User: Which surface of the target does this 63-residue minibinder cover? The target is ClpS, the ATP-dependent Clp protease adapter protein, from Alphaproteobacteria.

Target sequence: MTDPTTPSPPDDGGEAGIAVKTKPRTQRPPLYKVLLLNDDFTPMEFVVHILERLFGMTHAQAIEIMLTVHRKGVAVVGVFSHEIAETKVAQVMELARRQQHPLQCTMEKE

Starting binder: SRAREFARELLRGIARMVRADRRAGREVPEADYRIFERLYRKASPDHAGITFDEFLRRLEAAV

Here is the predicted structure of the unmutated complex.
């Protein structure tokens, strides 16, 4: 029972009997899901391109995620630390705006 | 060409998703059918005259 990352006071985490009341607290930095939202105007090839370039997906993976975005309205494209997730969101939004695509990208705590 | 290559890979992706649903005992939902058909038509407006219904039938036969 170690490795606090979102600090609760250390005295909460210092005792095993105190640290587990209902269920364990997260002892690691929170992670954030980066999400792509569907729209009917951003070209399919652009979505695939950004998934390959910014999220390191293979071509086949990127196509399946793009199809999932269309089917479900949203897809998780990566899970990162807060700072990295913010950077990824900003990179997607900048590339989309530069090409005048309405693609939206957000993040939420996992 | 790159456009033809993209269309080919898109069709493979659609095929994988349809086969996964069928393996789980699910037919392609009507909402998904409309989405996939639209994407199929955009990627291959001249897909040798093969309709999306025929494409789906060929996937079943090729199992």
């Amino acid at each position: 029972m170690t490795d606090p990352t979102t600090p609760s006071p250390p005295d909460d985490g210092g005792e095993a009997g105190i640290a587990v009341k209902t269920k364990p607290r997260t002892q690691r930095p929170p992670l954030y899901k980066v999400l792509l939202l569907n729209d009917d105007f951003t070209p399919m090839e652009f979505v695939v391109h950004i998934l390959e370039r910014l999220f390191g997906m293979t071509h086949a993976q990127a196509i399946e995620i793009m199809l999932t975005v269309h089917r479900k309205g949203v897809a998780v494209v990566g899970v990162f630390s807060h700072e990295i997730a913010e950077t990824k969101v900003a990179q997607v939004m900048e590339l989309a705006r530069r090409q005048q695509h309405p693609l939206q990208c957000t993040m939420e705590k996992e | 060409s790159r456009a033809r290559e993209f269309a080919r890979e898109l069709l493979r992706g659609i095929a994988r998703m349809v086969r996964a649903d069928r393996r789980a005992g699910r037919e392609v939902p009507e909402a998904d059918y409309r989405i996939f058909e639209r994407l199929y038509r955009k990627a291959s407006p001249d897909h040798a005259g093969i309709t999306f219904d025929e494409f789906l039938r060929r996937l079943e036969a090729a199992v």

Reply: It covers a mostly helical patch, where the target's hydrophobic Met44, Val48, Ile63 and Leu67 lie among its polar and charged Asp40, Glu45, His59, Glu64, His70 and Arg71. The binder's first two helices make the contacts. All the structures here, and all the gains, losses and ties, are computed estimates, not measurements. Each mutant is built on, and compared with, the best design so far, called the incumbent.

User: In binder helix 1, Phe6 rests against target Met44, Glu45 and Val48, and Ile14 against target Leu67. Judge the Phe6His/Ile14Val mutant: does binding drop?

Reply: Yes, predicted binding drops steeply, and the mutant has no reliable placement on the target. Histidine is more polar than phenylalanine and valine is shorter than isoleucine, so either could weaken hydrophobic packing.

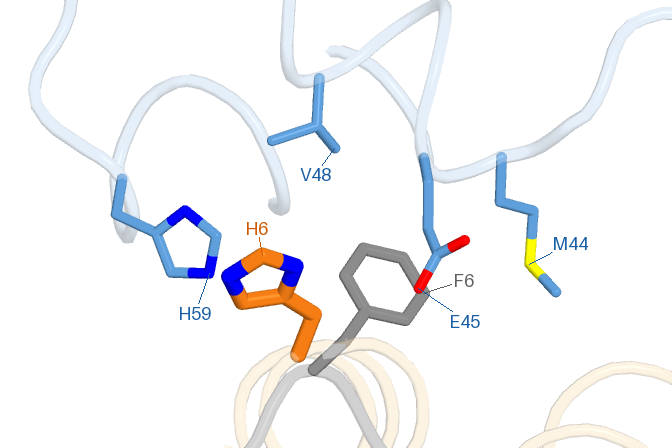
Phe6His overlaid on the incumbent's pose, with the old side chain gray, the new one orange, and target Met44, Glu45, Val48 and His59 blue. These views use one predicted model apiece and draw its polar contacts as dashes; the discussion ignores those that don't recur across predictions.

User: Binder Ala3, in helix 1, has no steady target contact, while Asp32, in helix 2, lies against target Arg71 and forms a salt bridge with it. Is Ala3Val/Asp32Ile better, worse or the same as the incumbent?

Reply: Far worse in the prediction, with no trustworthy bound structure. Isoleucine cannot pair with arginine's charge, which is the likely cost, though Ala3Val may contribute.

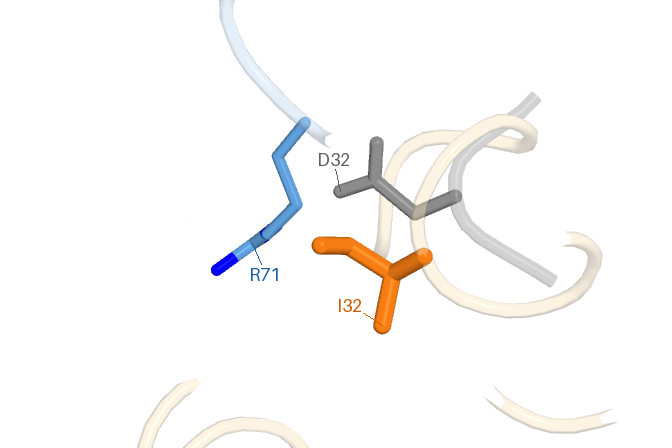
Asp32Ile overlaid on the incumbent's pose, beside target Arg71.

User: A turn along from Asp32 and its salt bridge, binder Ile35 touches target His70. Does Asp32Trp/Ile35Tyr strengthen the binder's hold?

Reply: No, modelled binding gets much weaker, and where the binder sits becomes uncertain. The lost charge, crowding by two bulky rings, or both could be responsible.

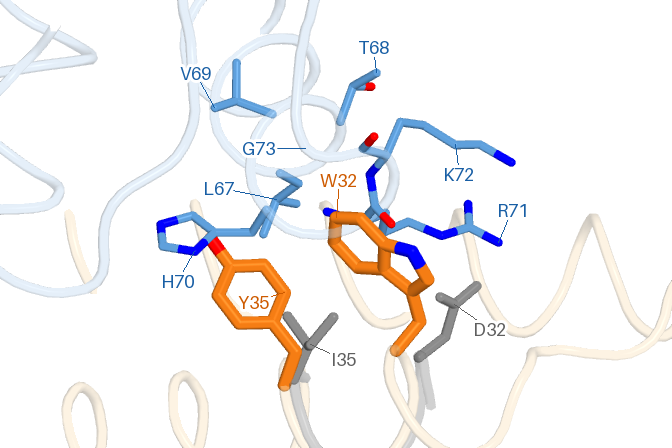
Asp32Trp/Ile35Tyr overlaid on the incumbent's pose, with the target stretch from Leu67 to Gly73.

User: I'm thinking about Phe6Ile alone, replacing the binder's ring over target Met44, Glu45 and Val48. Worth it?

Reply: Probably not; binding is predicted to fall sharply, and no dependable complex emerges. Isoleucine is still hydrophobic, which suggests that this site needs the reach or flat shape of the phenyl ring as well.

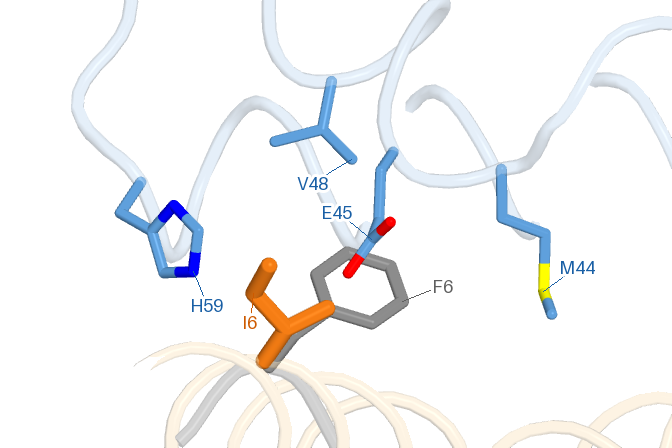
Phe6Ile overlaid on the incumbent's pose, near target Met44, Glu45, Val48 and His59.

User: In binder helix 1, Arg16 forms a salt bridge with target Glu64, and Met17 leans on target Glu64 and Leu67. Is binding better after Arg16Ala/Met17Glu, or not?

Reply: Not better; it is predicted to be worse. Ala16 makes no lasting contact. Glu17 gains a salt bridge with target Arg71 but brings its negative charge close to target Glu64. That repulsion and the lost contacts plausibly outweigh the new pairing.

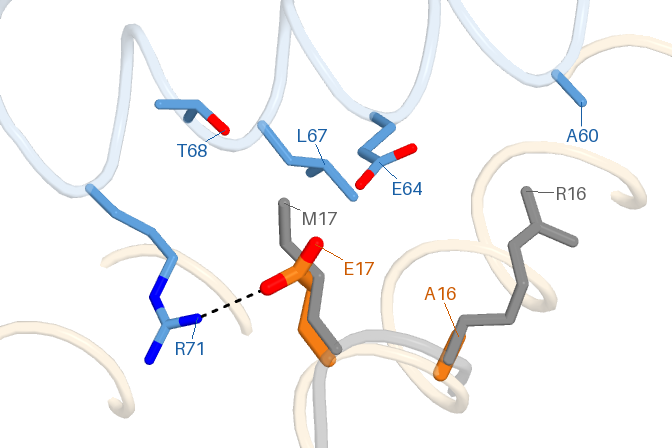
Arg16Ala/Met17Glu with target Ala60, Glu64, Leu67, Thr68 and Arg71.

User: Binder Ala61, in helix 3, has no regular contact with the target. Imagine a version differing only by Ala61Arg. How would its affinity compare?

Reply: Expected affinity is roughly unchanged. The arginine finds no partner either, probably because it is too far from the target. The starting design remains the incumbent.

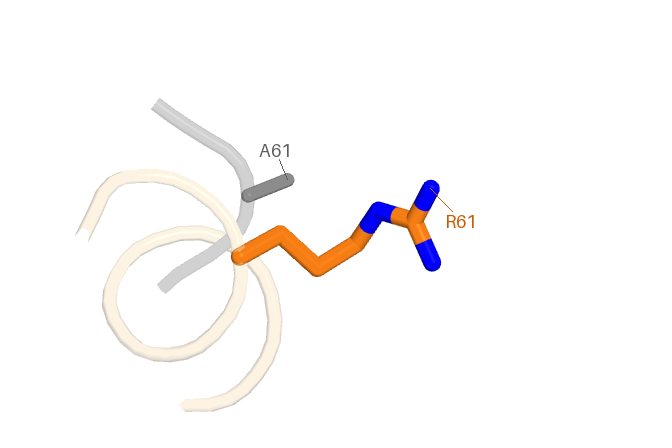
Ala61Arg, with no target residue close enough to draw.

User: Judge Phe6Tyr, which adds a hydroxyl to the binder ring lying on target Met44, Glu45 and Val48. Does binding drop?

Reply: Yes, computed binding drops a long way, leaving the new contacts uncertain. An aromatic ring is apparently not enough: the site may lack room for the hydroxyl, or bury it without a hydrogen-bond partner.

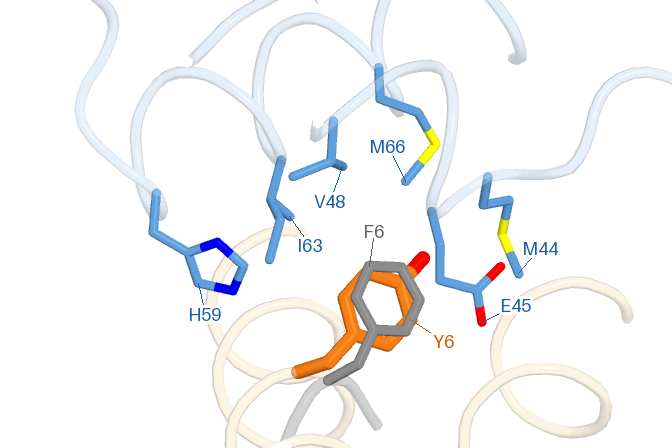
Phe6Tyr among target Met44, Glu45, Val48, His59, Ile63 and Met66.

User: Binder Leu11, in helix 1, makes no consistent target contact. Is Leu11Phe better, worse or the same for binding?

Reply: Better, by prediction, so this mutant becomes the incumbent. Phe11 has no steady target contact either, but binder Phe36, already against target Arg71, now also meets target Leu67. The larger side chain may adjust how the binder's helices fit together.

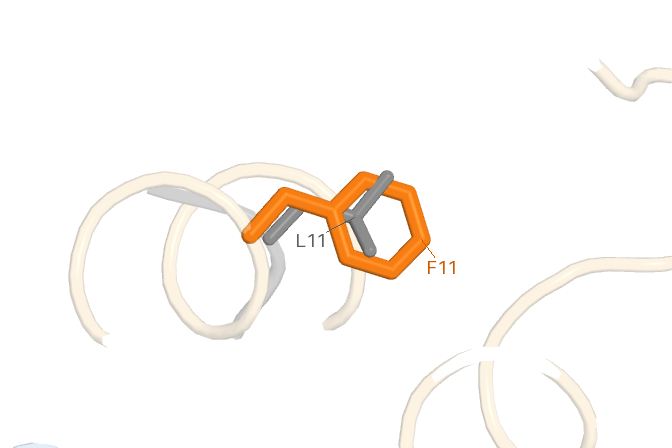
Leu11Phe, with no target residue within drawing range.

User: Does Asp32Pro, at the binder position paired with target Arg71, strengthen the hold?

Reply: No, predicted binding is far weaker, without a credible docked arrangement. Proline may disturb helix 2, but it also removes the negative charge, as isoleucine and tryptophan do in the other mutants at this position.

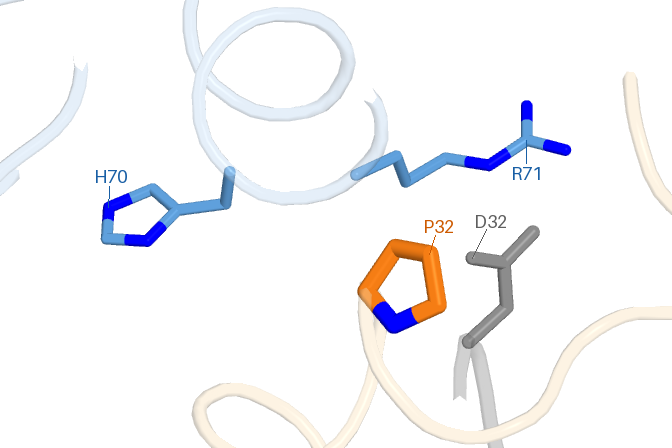
Asp32Pro overlaid on the incumbent's pose, by target His70 and Arg71.

User: Binder Ile14 touches target Leu67, and binder Arg16 pairs with target Glu64. Is Ile14Leu/Arg16Phe worth making?

Reply: Probably not; a large loss of binding is predicted, and the binder's position is unresolved. Leucine's different branching may spoil a close fit, or phenylalanine may suit the acidic neighborhood poorly. This pair cannot separate the two.

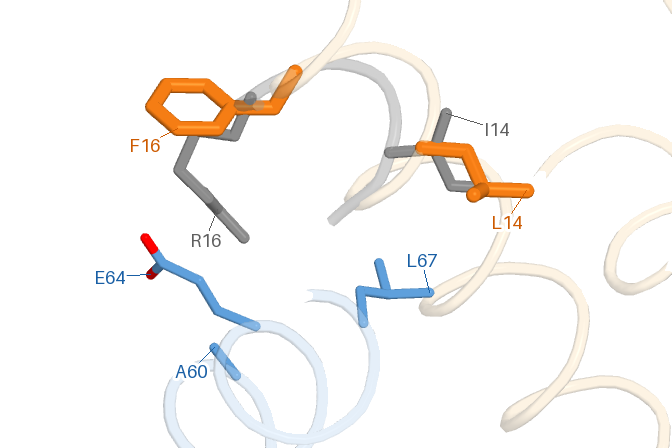
Ile14Leu/Arg16Phe with target Ala60, Glu64 and Leu67.

User: Neither Arg12 in binder helix 1 nor Tyr40 in helix 2 steadily touches the target. Is binding better after Arg12Glu/Tyr40Leu, or not?

Reply: Better, yes, and by a wide predicted margin. Both mutations join Leu11Phe in the incumbent. Neither new residue engages the target, although binder Glu9 gains a hydrogen bond to target His59, which it already touches. The contacts hardly explain so large a gain. Altered charge balance or internal packing might, and neither mutation can be credited alone.

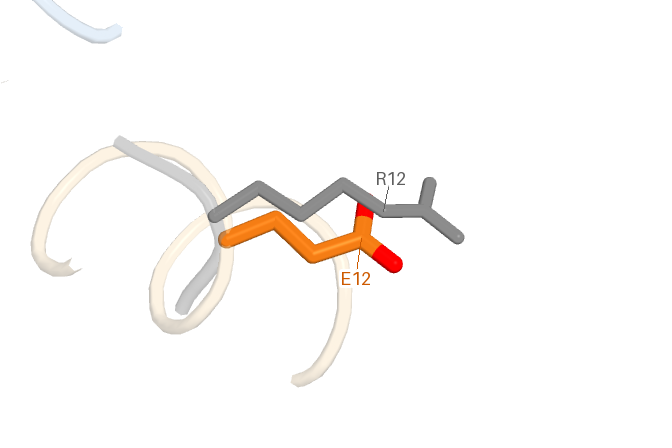
Arg12Glu, with no target residue near enough to show.

User: Imagine the incumbent with only Arg16Asn, at the binder's salt bridge to target Glu64. How would affinity compare?

Reply: Computed affinity is comparable, so the incumbent keeps Arg16. Asn16 has no stable contact, which suggests the bridge is dispensable. That casts more suspicion on Met17Glu in the earlier Arg16Ala/Met17Glu mutant, without proving it responsible.

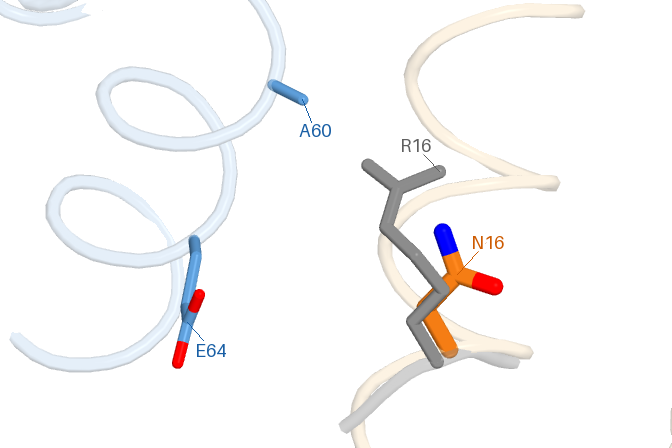
Arg16Asn near target Ala60 and Glu64.

User: In the incumbent, Asp21 of helix 1 forms a salt bridge with target Arg71, and Phe36 of helix 2 lies on target Leu67 and Arg71. Judge Asp21Glu/Phe36Tyr: does binding drop?

Reply: No, predicted binding holds steady, and neither mutation is kept. Glu21 loses the bridge, while Tyr36 preserves both contacts. Elsewhere, binder Phe6 regains a contact with target Val48 that the incumbent lacks, and binder Met17 loses one with target Arg71. These shifts may be minor, or may cancel.

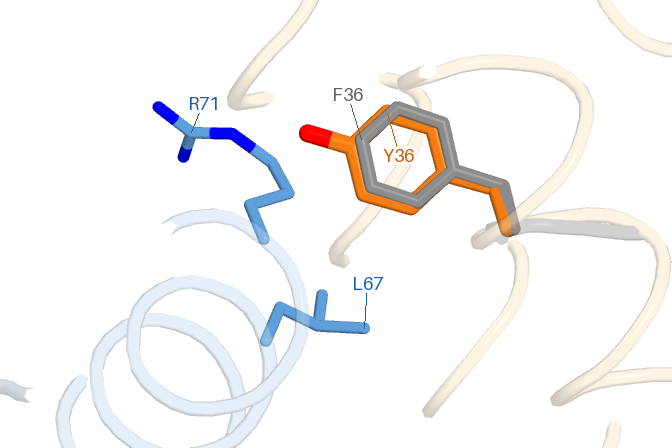
Phe36Tyr with target Leu67 and Arg71.

User: The incumbent's Met17 spans target Glu64, Leu67 and Arg71, and its Asp32 pairs with that same arginine. Is Met17Lys/Asp32Gln better, worse or the same?

Reply: Much worse as modelled, with no well-defined complex. Removing an acid and adding a positive charge near target Arg71 could turn attraction into repulsion, though each mutation's share is unknown.

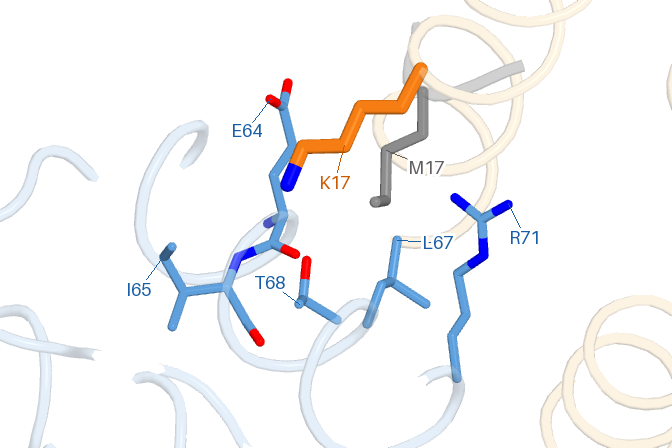
Met17Lys overlaid on the incumbent's pose, with target Glu64, Ile65, Leu67, Thr68 and Arg71.

User: Does Phe36Leu, replacing the binder ring against target Leu67 and Arg71, strengthen binding?

Reply: No, predicted binding stays about where it is, and the incumbent stands. Leu36 keeps the contact with target Arg71 but not Leu67, while binder Met17 picks up target Thr68. A ring seems optional at this position.

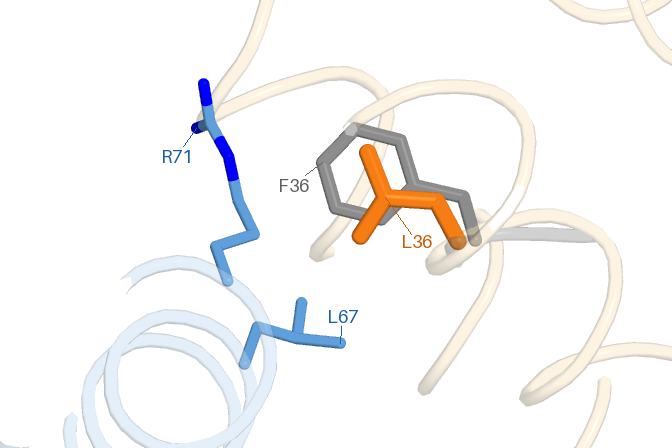
Phe36Leu beside target Leu67 and Arg71.

User: In binder helix 1, Leu10 nestles against target Met44 and Leu67, while Gly13 just grazes target Ile63, Glu64 and Leu67. What about Leu10Arg/Gly13Ser: worth it?

Reply: Probably not; binding is expected to fall heavily, and the binder cannot be placed with confidence. Arginine would bring a charge onto hydrophobic surface, and even serine may be too large where the helix passes so close. Either could account for it.

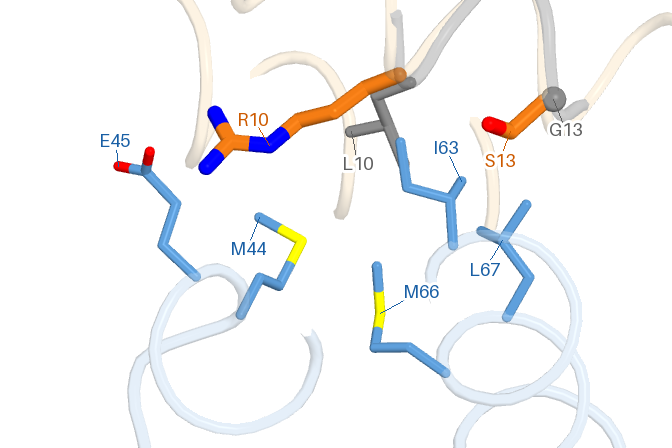
Leu10Arg/Gly13Ser overlaid on the incumbent's pose, with target Met44, Glu45, Ile63, Met66 and Leu67.

User: Binder Met17 lies across target Glu64, Leu67 and Arg71. Is binding better after Met17His, or not?

Reply: Not better; the prediction is essentially unchanged, so Met17 stays. His17 hydrogen-bonds to target Arg71 and to both the side chain and backbone of Glu64, and rests against Glu64, Leu67 and Thr68. The new bonds may only repay the cost of taking a polar ring out of water.

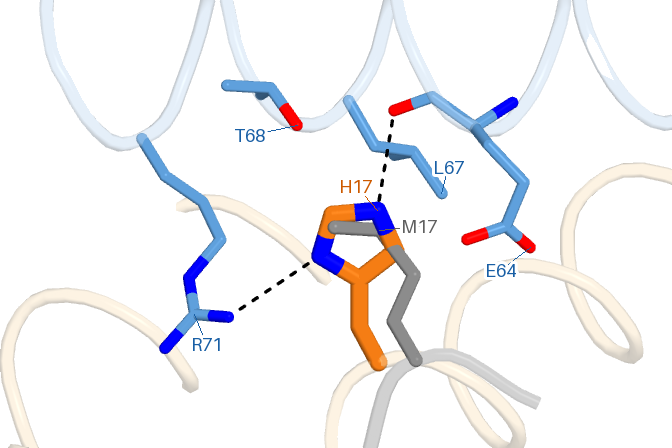
Met17His with target Glu64, Leu67, Thr68 and Arg71.

User: The incumbent's Phe6 touches target Met44 and Glu45, and its Phe36 touches target Leu67 and Arg71. Imagine Phe6Ala/Phe36Gln. How would affinity compare?

Reply: Predicted affinity is far lower, with no settled binding position. Losing the Phe6 ring is the likelier cause, given the other mutants there, but a polar glutamine at position 36 may add to the damage.

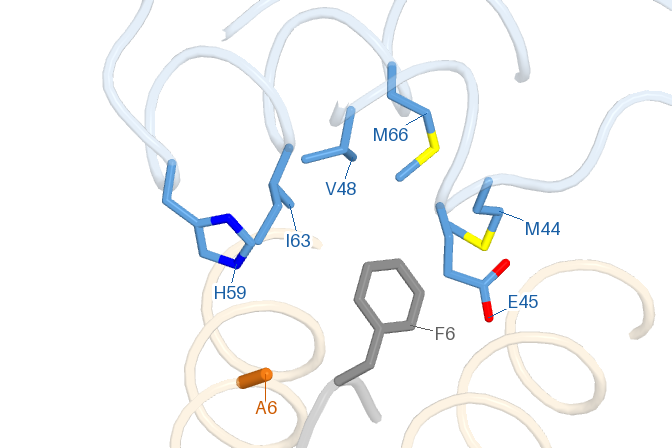
Phe6Ala among target Met44, Glu45, Val48, His59, Ile63 and Met66.

User: Which design comes out best, and what does this target want from a binder?

Reply: The best is the starting design plus Leu11Phe/Arg12Glu/Tyr40Leu. It is predicted to bind far better than the start, with a confidently modelled interface.

Final binder: SRAREFARELFEGIARMVRADRRAGREVPEADYRIFERLLRKASPDHAGITFDEFLRRLEAAV

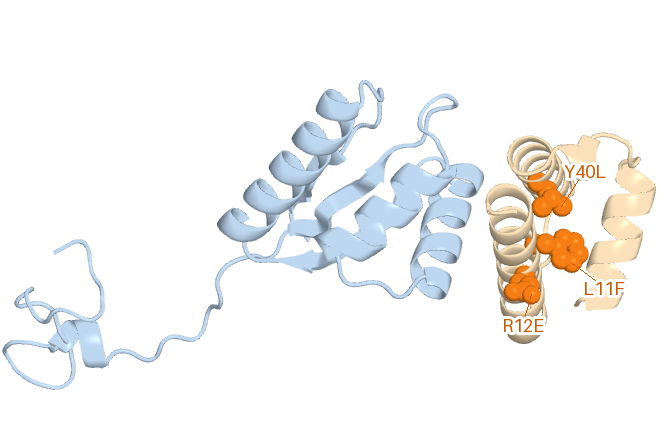
The whole final complex, with the target pale blue, the binder pale orange and the Leu11Phe/Arg12Glu/Tyr40Leu side chains as orange spheres.

The predictions favor a hydrophobic binder face over target Met44 and Leu67, with an acid beside target Arg71. Binder position 6 prefers phenylalanine, since isoleucine and tyrosine each cost a great deal. Position 32 prefers aspartate: every mutant lacking it fares far worse, although only proline is tested alone. The binder's Leu10, Gly13, Ile14 and Ile35 are sensible to keep, on the weaker evidence of paired mutations. Its Glu9, Leu39 and Lys42 also contact the target but are untested.

There is more freedom at binder position 36, which accepts leucine or, alongside Asp21Glu, tyrosine. Position 17 accepts methionine or histidine, and the salt bridges from positions 16 and 21 each look dispensable. The predictions discourage reshaping Phe6, removing Asp32 and, less certainly, placing charges at binder positions 10 or 17. All the predicted gains come from positions without steady target contact, so they favor preserving the contact face while varying the residues around and behind it.